Q: How can a small binder grip a helical surface where greasy patches lie among charged side chains? The target is an aldehyde dehydrogenase from Niabella, possibly just one domain.

Target: MVYHNFIDLLNDLIRINNDRIAGYEKAVAELKEEQDNYLKSIFGKMIIISHDHNTDLARLVDFLGGEATTGTTGAGKLYRLWLDVKTIFTGITDKRTVLEVAEKVESAARNAYKEALNEPGLPDELSNLLIAQEATLTESEHQIRALRNASSG

Starting binder: DDDDDDDDDARFLRKFRKFQLSSFSRILDRVDDNLSPEKAAKLKAIFKSRFRALKKRQSSMGVSPENRLKMVLRFLVLMTDLRQIVFENQ

A model of the two together, with the target as the first chain:
């Protein structure tokens, strides 16, 4: 069926979202002071969003007869777009750069969704789901950018 | 064997309804956990209205394999929208 051809694409998005979760968990680990609690709560929300997105994507993969990945290692064209971002997240060593890295990660995830939406033959109903998830990433990126801009004062 | 398609339809609808109710109950809990009682009451009324409208639309669809995927996808879009609304109101 038409949707079956997109299982690998969906699994690449799942892997990217798992990388986001791991990256935000690492970022939270660098935020050890009580004054960091607000920023930790924002990163916690990004983790929740990523889990929610993957729950939905995994349910869809299961409906398509595929196997939803639990991993973070990908091989698809979306993952190649993500590779440079992954090394940036692993390089977080202080909290001053955490917001800049987080913004880059969210932008890259949003770009991966945009590239998935360019896939030829993507059915309208599947496009609607990916559009909805991408819109959530747009709001996440804006929130992180606003926090970064405020912190420069 | 003649009833295989009807049994599959009933099985799909039972599992899908469980999935919908569990997912919707969870978002209502998230509203209660994250918003003031006044905001939560208003959003839950809106969310219940939207979910009811979606269920009415789904009840008018046949349960073909193609329609099963559309039912799932439209529900997932609703849930994505509702989660974003909760996020924006926190």
């Amino acid at each position: 069926m038409v949707y079956h051809n997109f299982i690998d694409l969906l699994n690449d998005l799942i892997r990217i979202n798992n990388d986001r979760i791991a990256g935000y968990e690492k970022a939270v680990a660098e935020l050890k002071e009580e004054q960091d609690n607000y920023l930790k709560s924002i990163f916690g929300k990004m983790i929740i969003i990523s889990h929610d997105h993957n729950t939905d994507l995994a349910r869809l993969v299961d409906f398509l007869g595929g196997e939803a990945t639990t991993g973070t290692t990908g091989a698809g064209k979306l993952y190649r777009l993500w590779l440079d971002v992954k090394t940036i997240f692993t390089g977080i060593t202080d909290k001053r750069t955490v917001l800049e890295v987080a913004e880059k990660v969210e932008s890259a995830a949003r770009n991966a969704y945009k590239e998935a939406l360019n896939e030829p033959g993507l059915p309208d109903e599947l496009s609607n789901l990916l559009i909805a998830q991408e819109a959530t990433l747009t709001e996440s990126e804006h929130q992180i950018r606003a926090l970064r801009n405020a912190s420069s004062g | 064997d003649d009833d295989d398609d009807d049994d599959d339809d009933a099985r799909f609808l039972r599992k899908f309804r469980k999935f919908q109710l569990s997912s919707f109950s969870r978002i209502l809990d998230r509203v209660d956990d994250n918003l003031s009682p006044e905001k939560a009451a208003k959003l839950k009324a809106i969310f219940k209205s939207r979910f009811r409208a979606l269920k009415k639309r789904q009840s008018s669809m046949g349960v073909s394999p193609e329609n099963r995927l559309k039912m799932v996808l439209r529900f997932l879009v609703l849930m994505t929208d509702l989660r974003q609304i909760v996020f924006e109101n926190q």

A: It must cover the nonpolar patches without burying unpaired charges. This 90-residue minibinder presents mainly its third helix. All structures and binding outcomes here are computed, not measured.

Q: What do the binder substitutions V77T and Q84T do? Val77 rests on target Asn128 and Leu129, while Gln84 grazes Thr136 and Glu139.

A: Predicted binding is stronger, and this mutant becomes the parent sequence. Thr77 keeps valine's contacts and hydrogen-bonds to the backbone of target Leu129, while Thr84 hydrogen-bonds to Thr136. Binder Phe87 also gains packing. Short, hydroxyl-bearing side chains seem to suit this stretch, though neither is tested alone.

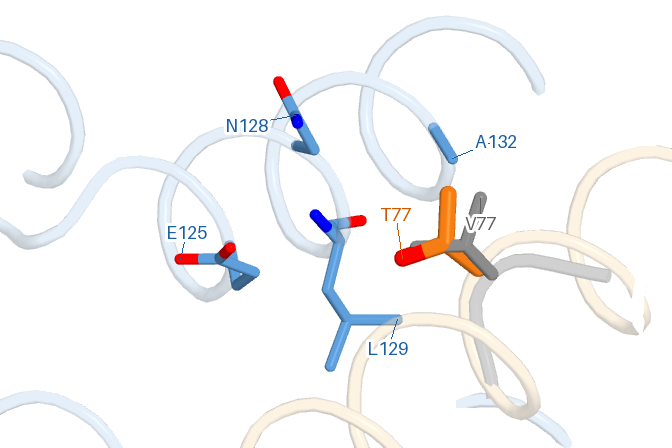
V77T beside target Asn128 and Leu129, with the old side chain gray, the new one orange and target residues blue. In every panel, a dashed line is a polar contact in that particular model; some don't hold up in repeat predictions, and the text doesn't count them.

Q: And F12Q, T77W and T80M? Phe12 brushes target Phe63, Thr77 holds Asn128 and Leu129, and Thr80 meets Ala132 and Gln133.

A: Predicted binding is far weaker. Gln12 has no lasting partner, and Trp77 touches only Asn128. Met80 adds Leu129, but both recently gained hydrogen bonds vanish and binder Leu73 loses Tyr3 and Leu129. The bulkier residues may pry the helix away.

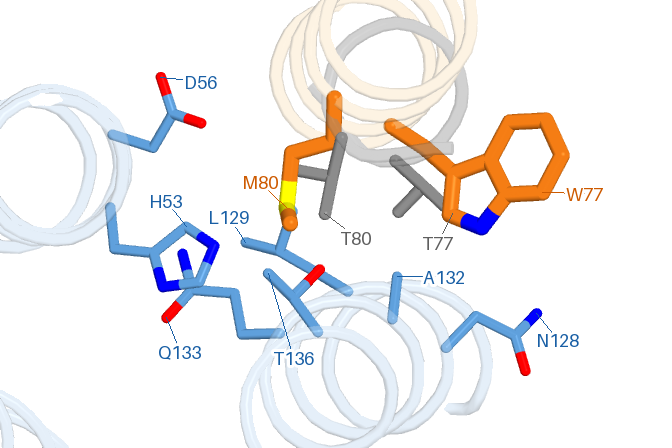
T77W and T80M near target Asn128, Leu129 and Ala132.

Q: What about L73H with L76M? Leu73 nestles among target Tyr3, Leu60, Glu125, Leu126 and Leu129; Leu76 touches Asp56 and Leu129.

A: The mutant is much less likely to bind, by the model, and has no reliable placement. Polar histidine probably suits that largely greasy pocket poorly, though Met76 may contribute.

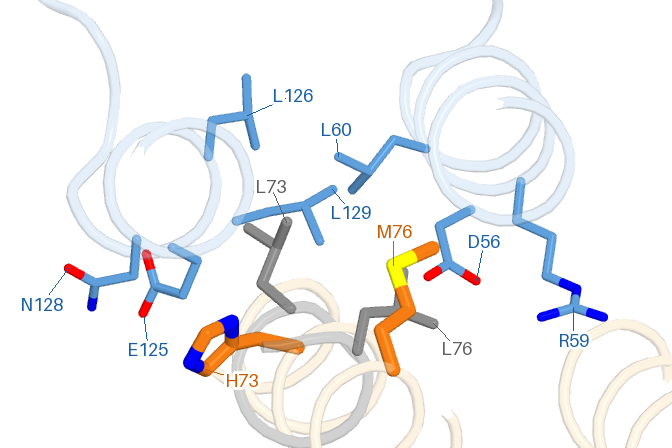
L73H and L76M near target Asp56, Leu60 and Leu129.

Q: How do R30Q, L69R and K70H fare? Arg30 forms a salt bridge with target Asp52, Leu69 covers Tyr3 and Phe63, and Lys70 leans on Glu125.

A: They are predicted to weaken binding sharply, leaving the binder's position uncertain. Losing a salt bridge and putting a charge on a hydrophobic patch could both be costly.

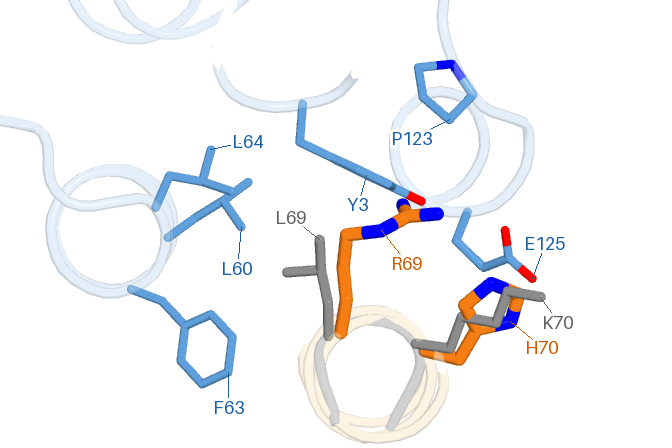
L69R and K70H laid onto the parent's pose, near target Tyr3, Phe63 and Glu125.

Q: What of D81F, R83K and Q90R? Asp81 skims target Ala132, Arg83 lies against Asp52 and pairs with Asp56, and Gln90 touches Lys45.

A: Predicted binding is much weaker. Lys83 keeps arginine's partners, Phe81 finds none, and Arg90 only grazes Lys45 and Ile48. Binder Thr80 gains a hydrogen bond to Asp56, but Leu73 and Thr77 slip off Leu129, and Phe87 off Met46. The helix may shift, for reasons the contacts leave unclear.

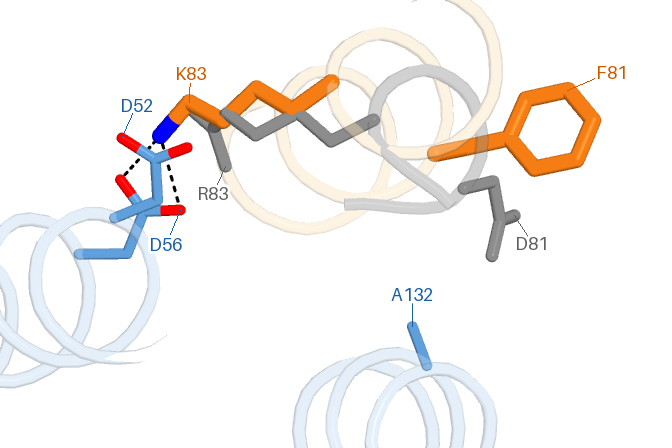
R83K and D81F near target Asp52, Asp56 and Ala132.

Q: Consider F19D, L73V and R83H. Phe19 lies on target Arg59, Leu73 fills its pocket, and Arg83 engages Asp52 and Asp56.

A: By the model, this mutant is far less likely to bind. No dependable arrangement emerges. Valine may underfill the pocket, and mostly neutral histidine is a poor partner for aspartates; the loss of Phe19's ring could also matter.

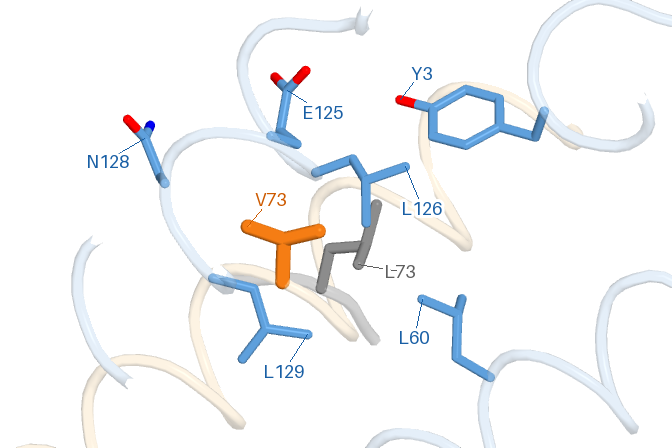
L73V laid onto the parent's pose, among target Tyr3, Leu60, Leu126 and Leu129.

Q: Suppose L73A accompanies L76M, replacing the two leucines that share target Leu129?

A: Predicted binding is again far weaker. Ala73 reaches only Glu125, and binder Thr77 loses its packing on Asn128 and Leu129. Met76 keeps leucine's partners and adds Arg59, so the emptied pocket is the likelier cause, though not an isolated one.

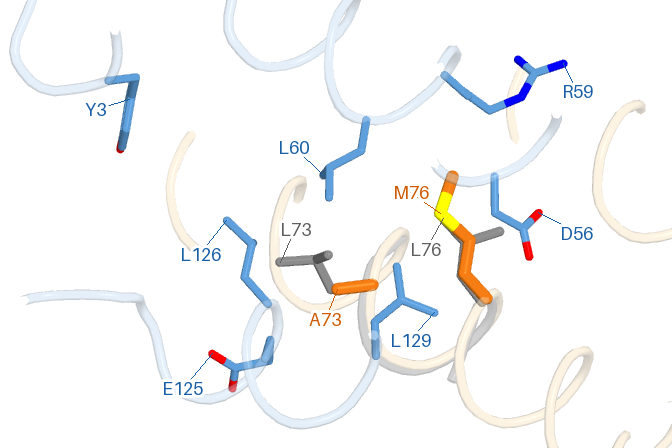
L73A and L76M near target Arg59, Glu125 and Leu129.

Q: And L69G with L73R? Both leucines touch target Tyr3, with Leu69 also on Phe63 and Leu73 in the pocket.

A: The pair is predicted to weaken binding greatly, and the complex cannot be placed with confidence. Glycine removes packing and tends to destabilize helices. Arginine probably brings charge in among the target's leucines, despite Glu125 nearby.

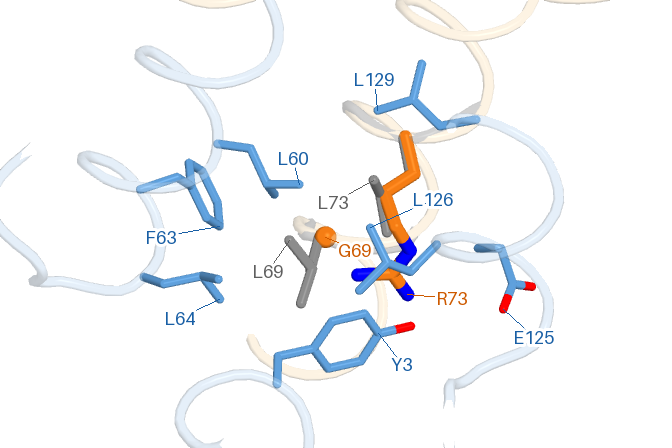
L69G and L73R laid onto the parent's pose, near target Tyr3, Phe63 and Leu129.

Q: What happens with L73M, T80S and E88I? Leu73 occupies the pocket, Thr80 meets target Ala132 and Gln133, and Glu88 sits against the like-charged Glu139.

A: The mutant is less likely to bind, by the model. Met73 keeps most pocket contacts but misses Leu129, and Ser80 makes only glancing ones. Ile88 rests on Glu139 without repulsion, yet looser packing at 73 and 80 may outweigh that relief.

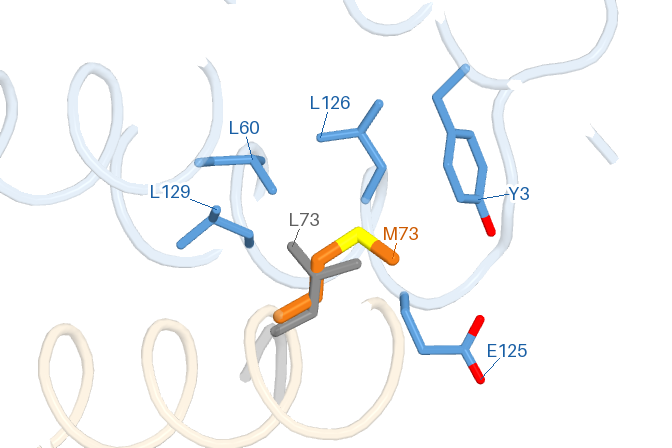
L73M among target Tyr3, Leu60, Glu125, Leu126 and Leu129.

Q: How about D8E, V72L and E88L? Asp8 has no regular partner, Val72 touches target Phe63, and Glu88 faces Glu139.

A: These are predicted to strengthen binding, and all three enter the parent sequence. Glu8 stays uninvolved, Leu72 still meets Phe63, and Leu88 lies against Glu139. Removing the repulsion and covering Phe63 with a larger side chain may both help, although binder Phe87 loses a backbone hydrogen bond to Gln143.

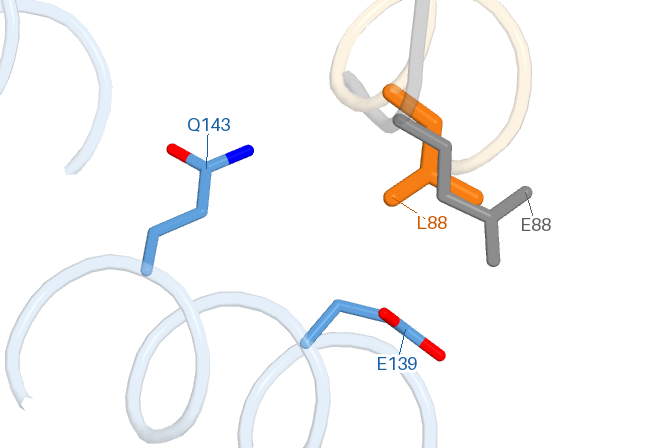
E88L beside target Glu139 and Gln143.

Q: What do S49A and L72V do? Binder Ser49 lies outside the interface, and Leu72 rests on target Phe63.

A: Predicted binding is weaker. Val72 still touches Phe63, but binder Thr77 loses its packing on Asn128 and Leu129. Since Ala49 contacts nothing on the target, this suggests leucine is preferable at 72, although an effect of S49A on the fold remains possible.

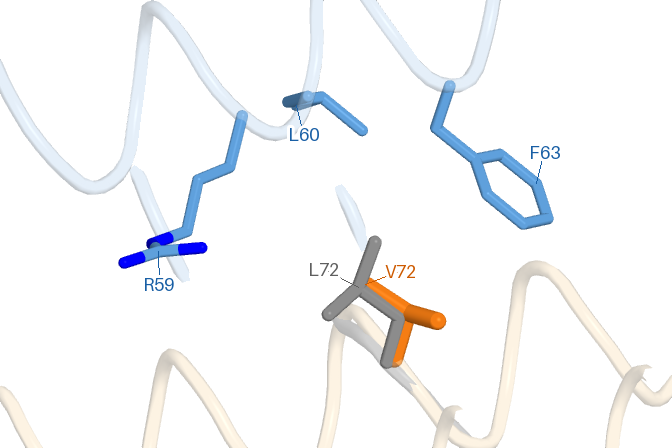
L72V near target Arg59, Leu60 and Phe63.

Q: And R68V, D81W and F87W? Arg68 and Asp81 just brush target Phe63 and Ala132, respectively. Phe87 sits among Lys45, Met46, Ile49, Glu139, Ser140 and Gln143, with a backbone hydrogen bond to Lys45.

A: The mutant is far less likely to bind, by the model, and its placement is unresolved. Tryptophan may overfill the niche at 87, though the other substitutions could share responsibility.

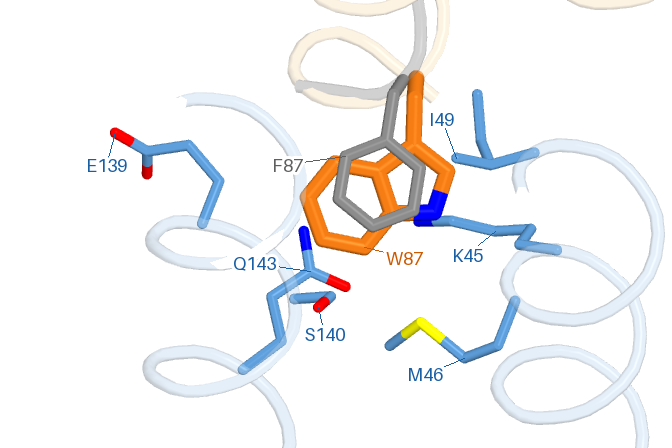
F87W laid onto the parent's pose, among target Lys45, Met46, Ile49 and Glu139.

Q: What about L69F, L76R and F87Q? Leu69 covers target Tyr3, Phe63 and Leu64, Leu76 touches Asp56 and Leu129, and Phe87 fills its niche.

A: Predicted binding is much weaker, with no trustworthy pose. Phe69 may crowd its patch, Arg76 brings charge beside Leu129 as well as Asp56, and Gln87 gives up the aromatic ring. Their effects cannot be separated.

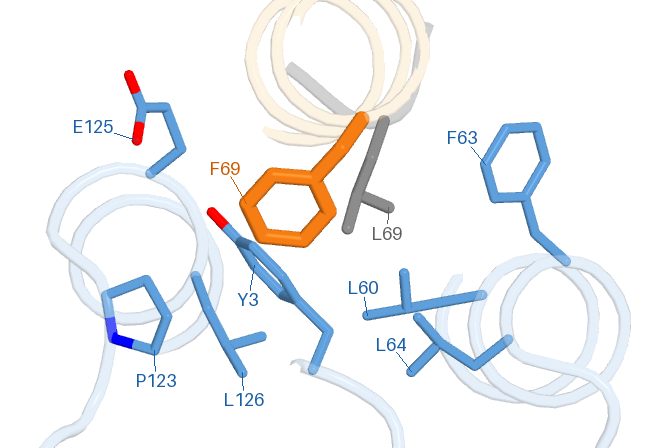
L69F laid onto the parent's pose, near target Tyr3, Phe63 and Leu64.

Q: Take F87A, L88Q and Q90A. Phe87 occupies its niche, Leu88 touches target Glu139, and Gln90 touches Lys45.

A: Together they are predicted to weaken binding. None of the new residues holds a contact, while binder Leu72 gains Leu60. The loss is moderate, suggesting that this end adds grip but the rest can dock without it.

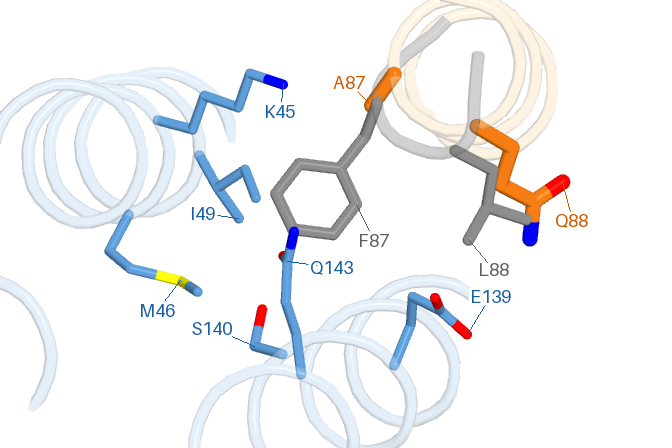
F87A and L88Q near target Met46, Ile49 and Glu139.

Q: How do F12M, L69Q and Q90D fare? Phe12 grazes target Phe63, Leu69 covers Tyr3, Phe63 and Leu64, and Gln90 meets Lys45.

A: Predicted binding is far weaker, and no convincing pose appears. A polar amide on the hydrophobic patch at 69 is a plausible cause, though the other substitutions may contribute.

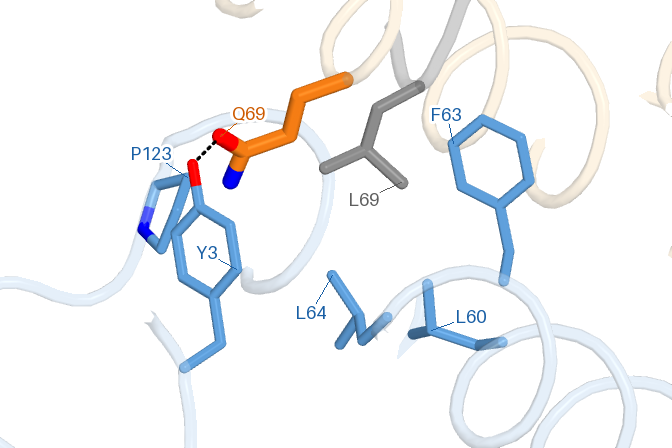
L69Q laid onto the parent's pose, near target Tyr3, Phe63 and Leu64.

Q: Which design comes out best?

A: The one carrying D8E, V72L, V77T, Q84T and E88L. Its modelled interface is confident, and it is far more likely to bind than the starting design, by the model.

Final binder: DDDDDDDEDARFLRKFRKFQLSSFSRILDRVDDNLSPEKAAKLKAIFKSRFRALKKRQSSMGVSPENRLKMLLRFLTLMTDLRTIVFLNQ

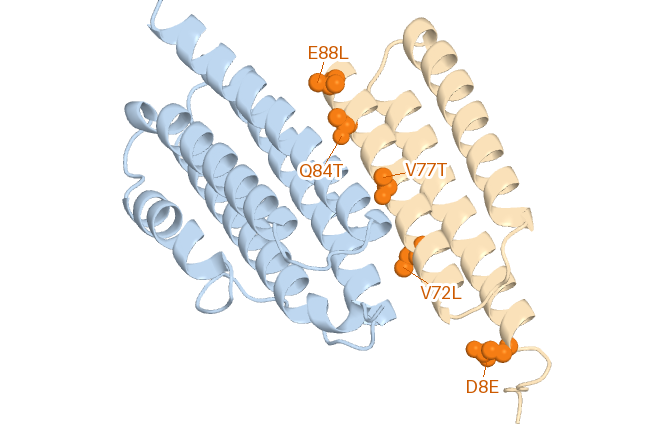
The final complex, with the target pale blue, the binder pale orange and side chains that differ from the start as orange spheres.

Q: What does this target want from a binder?

A: The predictions favor leucines at binder positions 69, 72, 73 and 76, covering the target's hydrophobic surface from Tyr3 and Phe63 to Leu129. Threonines suit 77, 80 and 84, offering compact packing or hydrogen bonds. Arg30 and Arg83 complement target Asp52 and Asp56, while Phe87 fills the niche by Met46 and Ile49, and an uncharged Leu88 lies beside Glu139.

Because substitutions came in groups, individual preferences are inferences. The predictions argue against polar, charged or smaller residues at 69 and 73, bulky ones at 77, 80 and 81, replacing Phe87, and an acid facing target Glu139.